Designing a minibinder for a carboxymuconolactone decarboxylase-like domain-containing protein

Target sequence: MESLKEISPDFARYLIEFPFGDIYARPGLDLRQREIATIAALTALGNARPQLEVHIAAGLNVGLSQQEIIEIVMQMAVYAGFPAAINGLNAAKTVFDRHPTS

Starting binder sequence: PSEEEIEVELLDDILTILSKIADKLLREVGGDEEKRRKIEEIMDEAKDEKDEIIREKRDLSIDEHIALLVKFLSKLSSVQ

Structure prediction before any mutation:
């Protein structure tokens, strides 16, 4: 179960305020572009699968297609290696199974 | 602070972030009454969802809070 809120309510608040209240709210990139960059970064990190799944779902919500998300993740094989890209594709499949195409 | 109080604070913070973005969109859409009404409806929906979460005493994970926030950010962005 998540215990982050119990351990540090302030950190839980900062996780919402700074990325979304401050960074995502800046002009220059729209929400689609923000999610493209975020999915790429989390895929390349390779150790943030829960956050990657949240942001793949967010990408679908802001208008990225499943094909676009696959392309984003596949591109990370170039920069972060095939294991990170494979893990990212597996995370994407998990999210797509919860969000069937209509 | 209790778990319920922390949950209320995080939901209030989400509404504050959404309100900041909604205010920016309202300035951009100007007098377009249809778009203004859609933005206001989205904000009312977000408030209703907060009230339901509190009433049901749900304890959302941080990932669920992010998903909730992104859901409504997406709705707001689609008005343009």
């Amino acid at each position: 179960m998540e215990s982050l809120k119990e351990i540090s309510p302030d950190f839980a608040r900062y996780l919402i305020e700074f990325p979304f209240g401050d960074i995502y709210a800046r002009p220059g990139l729209d929400l689609r572009q923000r999610e493209i960059a975020t999915i790429a970064a989390l895929t390349a990190l390779g150790n943030a699968r829960p956050q990657l799944e949240v942001h793949i779902a967010a990408g679908l919500n802001v208008g990225l297609s499943q094909q676009e998300i696959i392309e984003i993740v596949m591109q990370m094989a170039v920069y972060a290696g095939f294991p990170a890209a494979i893990n990212g594709l597996n995370a994407a499949k998990t999210v797509f199974d919860r969000h069937p195409t209509s | 602070p209790s778990e319920e109080e922390i949950e209320v604070e995080l939901l209030d913070d989400i509404l504050t972030i959404l309100s900041k973005i909604a205010d920016k969109l309202l300035r951009e859409v100007g007098g377009d009454e249809e778009k203004r009404r859609k933005i206001e409806e989205i904000m009312d929906e977000a408030k209703d969802e907060k009230d339901e979460i509190i009433r049901e005493k749900r304890d959302l994970s941080i990932d669920e809070h992010i998903a909730l926030l992104v859901k409504f950010l997406s709705k707001l962005s689609s008005v343009q």

Every structure and outcome here is a computed prediction, and none has been confirmed by experiment.

Design 1. Is glutamate in place of the binder's Asp63 predicted to sacrifice binding strength?

Result: No, predicted strength is preserved. Both acids rest against the target's Val54, so the longer side chain finds no new partner. The parent sequence, meaning the best design so far, remains the starting binder.

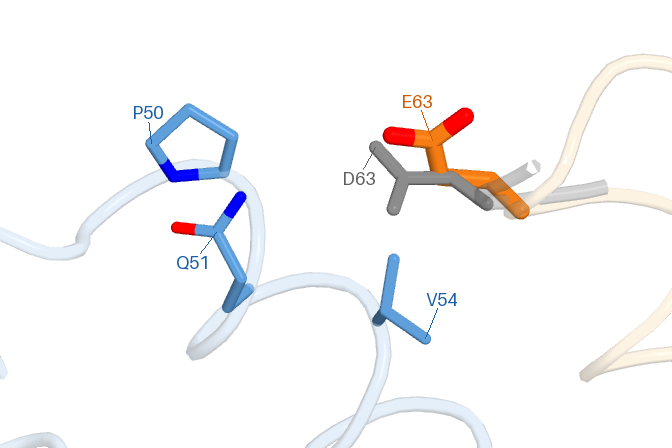
Glutamate in place of Asp63 near Pro50, Gln51 and Val54, with the old side chain gray, the new one orange and target residues blue. Throughout, dashed lines are the polar contacts of just the one model drawn; the text counts only contacts that most of the models share.

Design 2. How do glutamine in place of Asp59, isoleucine in place of Leu60 and leucine in place of Ile66 change predicted binding?

Result: They erode it, and are dropped. In the parent, Asp59 forms a salt bridge with the target's Lys5, the Leu60 backbone hydrogen-bonds to that lysine, and Ile66 lies against the target's Phe20 and Val54. The variant cannot be placed reliably on the target, so its contacts are unknown and no single edit can be blamed.

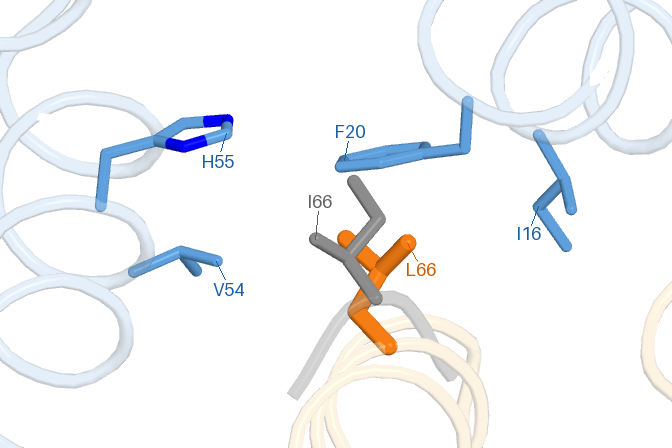
Leucine in place of Ile66, with the target's Ile16, Phe20, Val54 and His55.

Design 3. In which direction do serine in place of Ile21 and tyrosine in place of Lys24 shift predicted affinity?

Result: Neither direction; affinity is likely unchanged, and the parent stays. Both old side chains only graze the target around Ala25, and neither replacement makes a lasting contact, so there is probably little to lose.

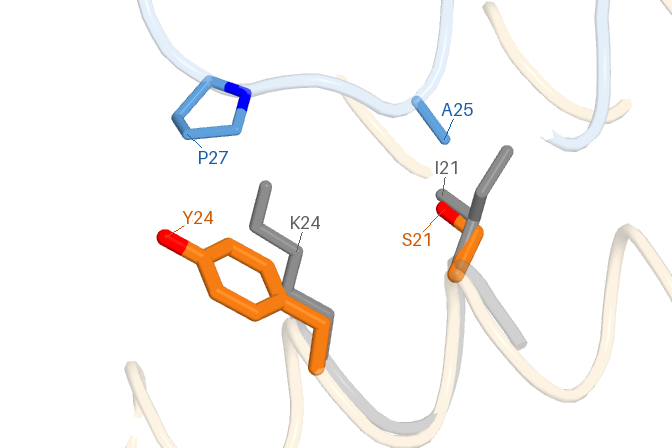
Serine in place of Ile21 and tyrosine in place of Lys24, with the target's Ala25 and Pro27.

Design 4. What is the expected affinity change with threonine in place of Asp13, valine in place of Ile17 and asparagine in place of Asp59?

Result: An increase is expected, and this becomes the parent sequence. Thr13 removes a negative charge beside the target's Glu17 and adds contact with Ile16. Val17 meets the target's Phe20 and Gly21, where isoleucine met Ile16 and Gly21. Asn59 trades the salt bridge to the target's Lys5 for a hydrogen bond and removes a like charge near Glu2. Reduced repulsion is a plausible cause, though the edits share the credit.

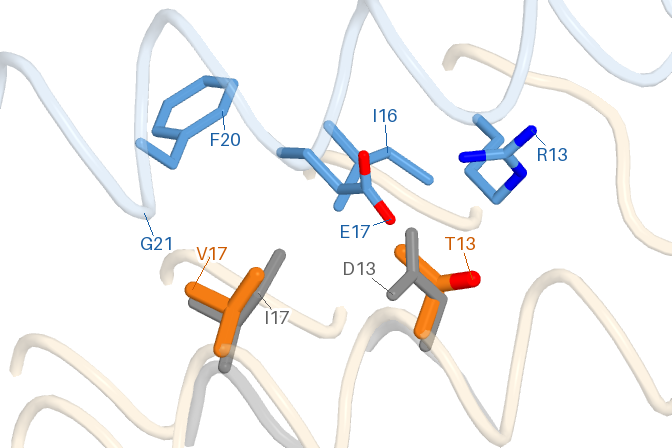
Threonine in place of Asp13 and valine in place of Ile17, with the target's Arg13, Ile16, Glu17, Phe20 and Gly21.

Design 5. Is leucine in place of Val70 predicted to improve complementarity with the target?

Result: Yes, predicted binding improves, and the edit is carried forward. In the parent, valine touches only the target's Ala58, whereas leucine also reaches Phe20 and His55. The extra carbon probably fills a largely hydrophobic space more completely. Nearby, the binder's Asp63 gains a hydrogen bond to the target's Gln51, while Ile66 loses touch with Val54.

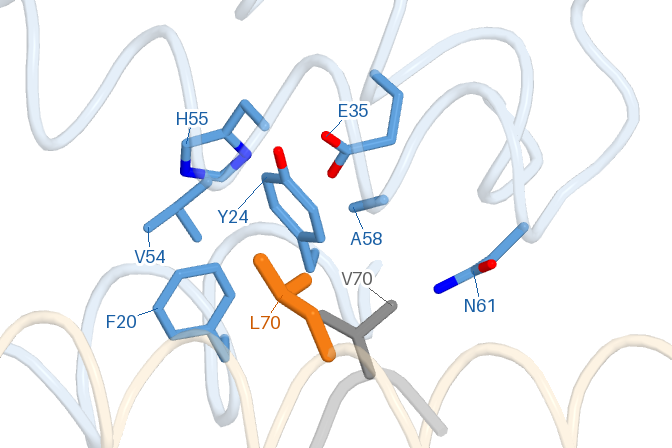
Leucine in place of Val70, with target residues including Phe20, His55 and Ala58.

Design 6. Do methionine in place of Ile66 and valine in place of Leu73 weaken or strengthen the binder's modelled grip?

Result: They weaken the modelled grip greatly, and are discarded. Met66 keeps the contact with the target's Phe20, but the short Val73 only brushes Leu31 and Val62, where leucine sat against Leu31. The binder's Lys20 and Lys24 also lose their hydrogen bonds to the target backbone. Lost packing at position 73 may be responsible, although the flexible methionine could contribute too.

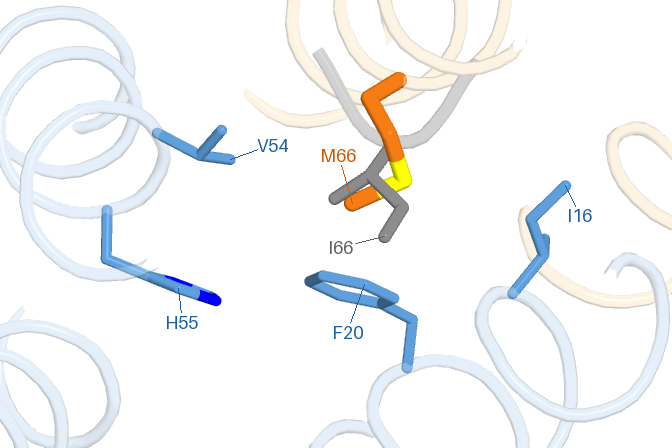
Methionine in place of Ile66, with the target's Ile16, Phe20, Val54 and His55.

Design 7. Is tyrosine in place of Asn59 predicted to sacrifice binding strength?

Result: No, predicted strength is preserved, and the parent stays. Asparagine hydrogen-bonds to the target's Lys5 and Glu6, while tyrosine merely grazes Lys5. These bonds from the binder's loop seem to be worth little, perhaps because water competes for the same groups.

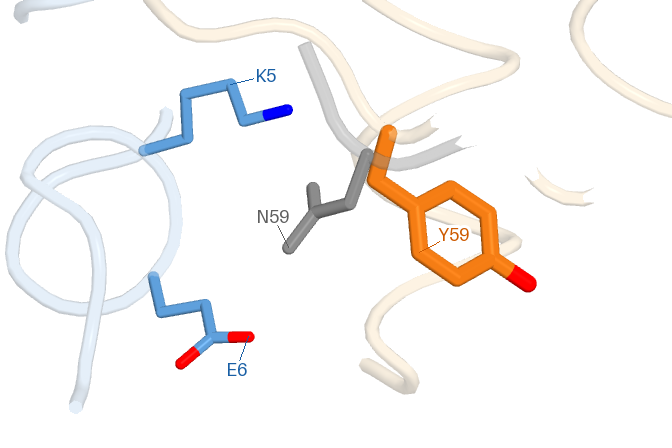
Tyrosine in place of Asn59, with the target's Lys5 and Glu6.

Design 8. How does leucine in place of Asp63 change predicted binding?

Result: It boosts predicted binding and joins the parent sequence. Leucine gives up the hydrogen bond to the target's Gln51 but nestles against Pro50, Gln51 and Val54. The binder's Ile62 also gains contact with the target's Ile16. Since glutamate made no difference at position 63, this patch appears to reward nonpolar surface rather than length alone.

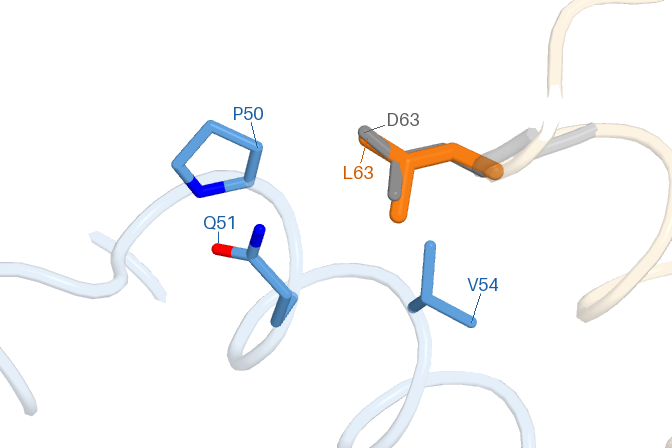
Leucine in place of Asp63, with the target's Pro50, Gln51 and Val54.

Design 9. In which direction do histidine in place of Ile21 and methionine in place of Leu73 shift predicted affinity?

Result: Upward; affinity likely rises, and both edits enter the parent sequence. His21 keeps isoleucine's contact with the target's Ala25, adds Tyr24 and hydrogen-bonds to the backbone of Phe20. Met73 lies against the target's Tyr24 and Leu31, where leucine in the parent touched Phe20. Engaging Tyr24 from two positions may help, but neither edit is tested alone.

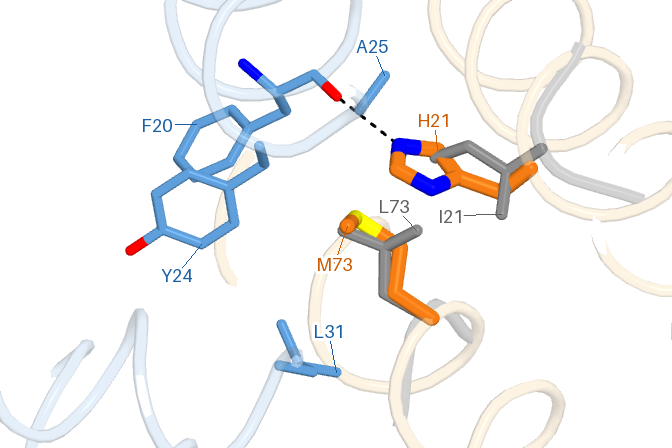
Histidine in place of Ile21 and methionine in place of Leu73, with the target's Phe20, Tyr24, Ala25 and Leu31.

Design 10. What is the expected affinity change with isoleucine in place of Leu10?

Result: None to speak of is expected, so leucine stays. Isoleucine keeps the contacts with the target's Ala12 and Arg13 but loses Lys5, while the binder's Ile14 picks up the target's Ile16. Either hydrophobic shape seems adequate here.

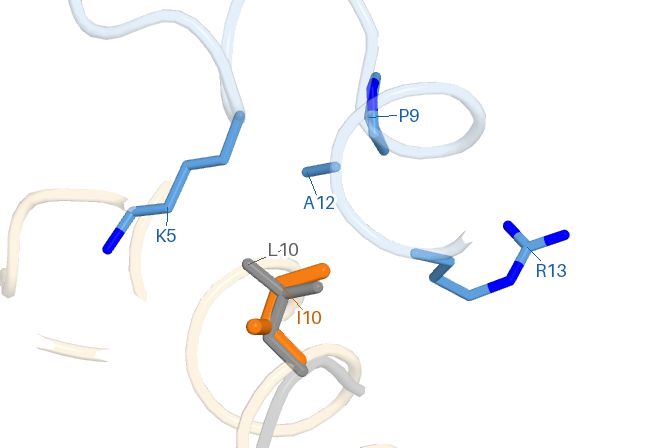
Isoleucine in place of Leu10, with the target's Lys5, Pro9, Ala12 and Arg13.

Design 11. Are tyrosine in place of Glu9 and aspartate in place of Asn59 predicted to improve complementarity?

Result: No, predicted binding is essentially unchanged, and neither is kept. Glu9 has no lasting partner, whereas Tyr9 leans on the target's Pro9 and Arg13 and hydrogen-bonds to Asp10 and Arg13. Asp59 turns the hydrogen bond with the target's Lys5 into a salt bridge, but sits near the like charge of Glu6. The added contacts bring no net benefit.

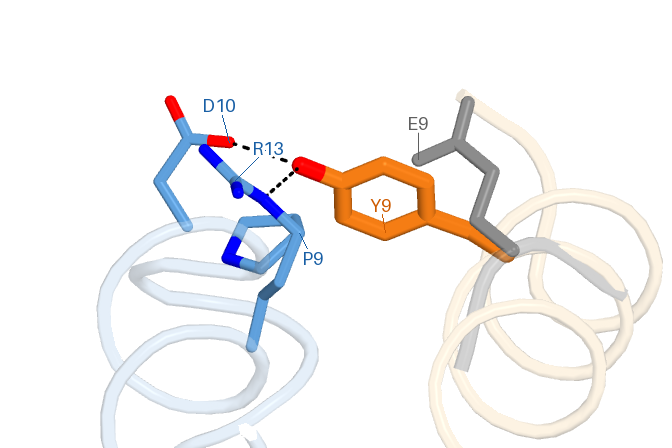
Tyrosine in place of Glu9, with the target's Pro9, Asp10 and Arg13.

Design 12. Do threonine in place of Ile6 and phenylalanine in place of Asn59 weaken or strengthen the modelled grip?

Result: Neither; the modelled grip is essentially unchanged, and the parent stays. Of the target's Lys5, Glu6 and Pro9, all touched by isoleucine, Thr6 retains only Lys5. Phe59 loses the hydrogen bond to that lysine and hardly reaches it. This polar edge of the site appears forgiving.

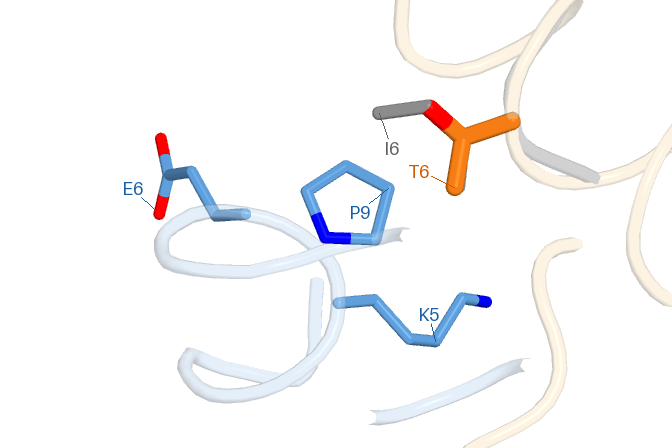
Threonine in place of Ile6, with the target's Lys5, Glu6 and Pro9.

Design 13. Are tryptophan in place of Leu60 and aspartate in place of His65 predicted to sacrifice binding strength?

Result: No, predicted strength is preserved, and the parent is retained. Position 60 bonds to the target's Lys5 through its backbone, which tryptophan can do equally well. Asp65 replaces histidine's packing against Lys5 with a salt bridge, but the binder's Ile6 and Asn59 lose their contacts with that lysine, possibly cancelling any gain.

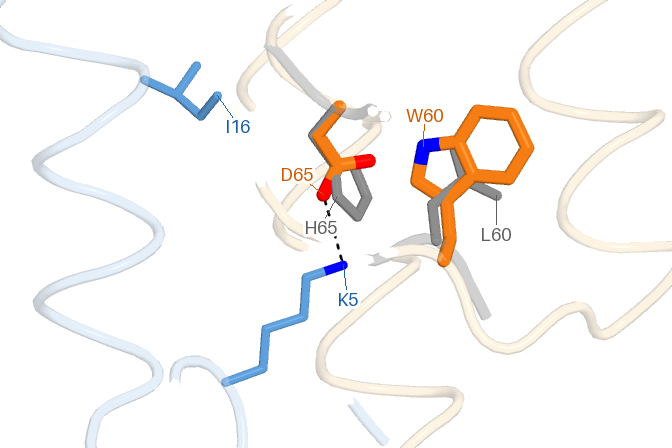
Tryptophan in place of Leu60 and aspartate in place of His65, with the target's Lys5 and Ile16.

Design 14. How does tyrosine in place of Glu9, on its own, change predicted binding?

Result: It leaves predicted binding as is, and is not adopted. Unlike glutamate, the tyrosine again rests on the target's Pro9 and Arg13 and hydrogen-bonds to Asp10 and Arg13. The contacts do not explain the lack of gain, but the outcome suggests that Asp59 was not masking a benefit in design 11.

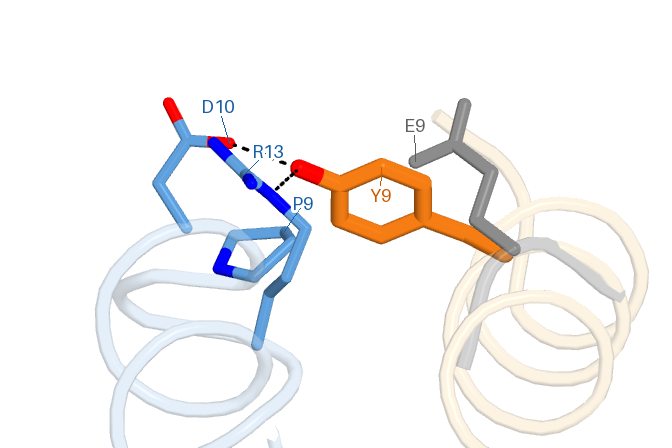
Tyrosine alone in place of Glu9, with the target's Pro9, Asp10 and Arg13.

Design 15. In which direction do tyrosine in place of Glu9, aspartate in place of Asn59 and asparagine in place of Gln80 shift predicted affinity?

Result: Neither direction; affinity is likely unchanged, so the parent stands. Tyr9 and Asp59 behave as in design 11, except that the tyrosine hydrogen-bonds only to the target's Asp10. At the binder's terminal position 80, neither amide engages the target consistently.

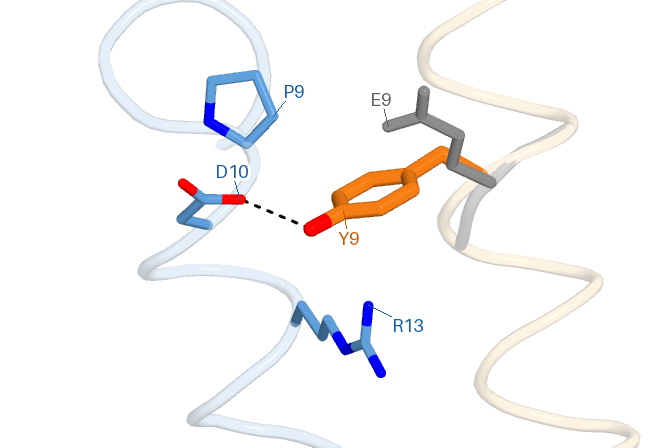
Tyrosine in place of Glu9, with the target's Pro9, Asp10 and Arg13.

Design 16. What is the expected affinity change with threonine in place of Ile6 and arginine in place of Lys24?

Result: No appreciable change is expected, and neither edit is kept. Thr6 again gives up the target's Glu6 and Pro9. Arg24 only skims the target's Ala25, losing lysine's hydrogen bond to its backbone. These contacts therefore seem dispensable.

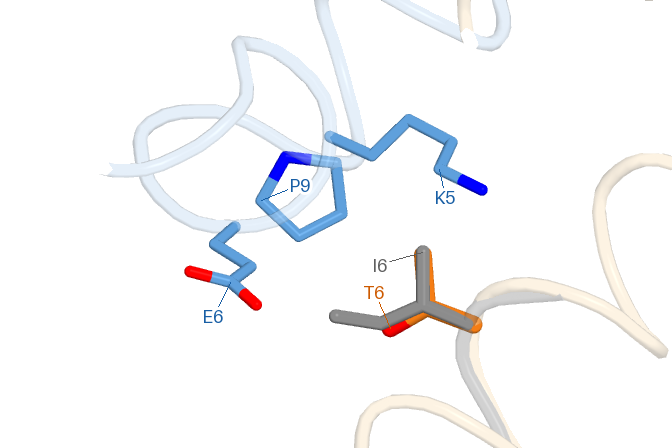
Threonine in place of Ile6, with the target's Lys5, Glu6 and Pro9.

The best overall is design 9, which carries Thr13, Val17, His21, Asn59, Leu63, Leu70 and Met73. It is predicted to bind far better than the starting binder, and its interface is modelled with confidence.

Final binder sequence: PSEEEIEVELLDTILTVLSKHADKLLREVGGDEEKRRKIEEIMDEAKDEKDEIIREKRNLSILEHIALLLKFMSKLSSVQ

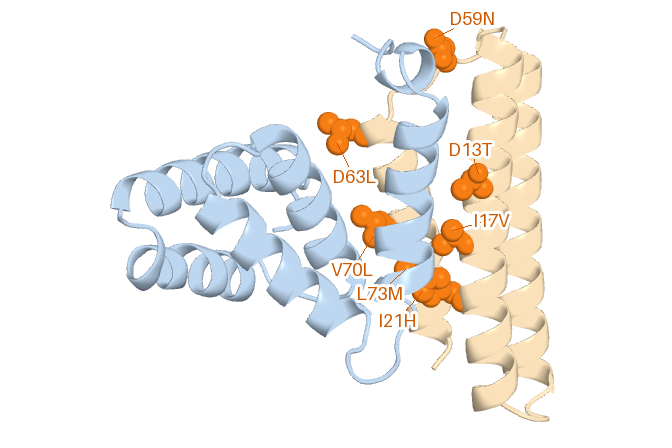
The final complex, with the target pale blue, the binder pale orange and side chains that differ from the start as orange spheres.

The predictions favor hydrophobic packing from the binder's third helix. The clearest evidence comes from two single edits: leucine at 63 against the target's Pro50, Gln51 and Val54, and leucine at 70 against Phe20 and Ala58. The binder's Val17, Ile66 and Leu69 also gather around the target's Phe20. With less certainty, because the edits come in groups, the predictions favor uncharged threonine at 13 beside the target's Glu17, histidine at 21 against Tyr24 and Ala25, and a long nonpolar methionine at 73 reaching Tyr24 and Leu31.

They argue against an acid at binder position 63, and suggest caution about shortening residue 73 or replacing Ile66, although neither change is isolated. Binder positions 6, 9, 24 and 59 tolerate several side chains, and extra hydrogen bonds or salt bridges to the target's Lys5, Asp10 and Arg13 bring no predicted gain in themselves.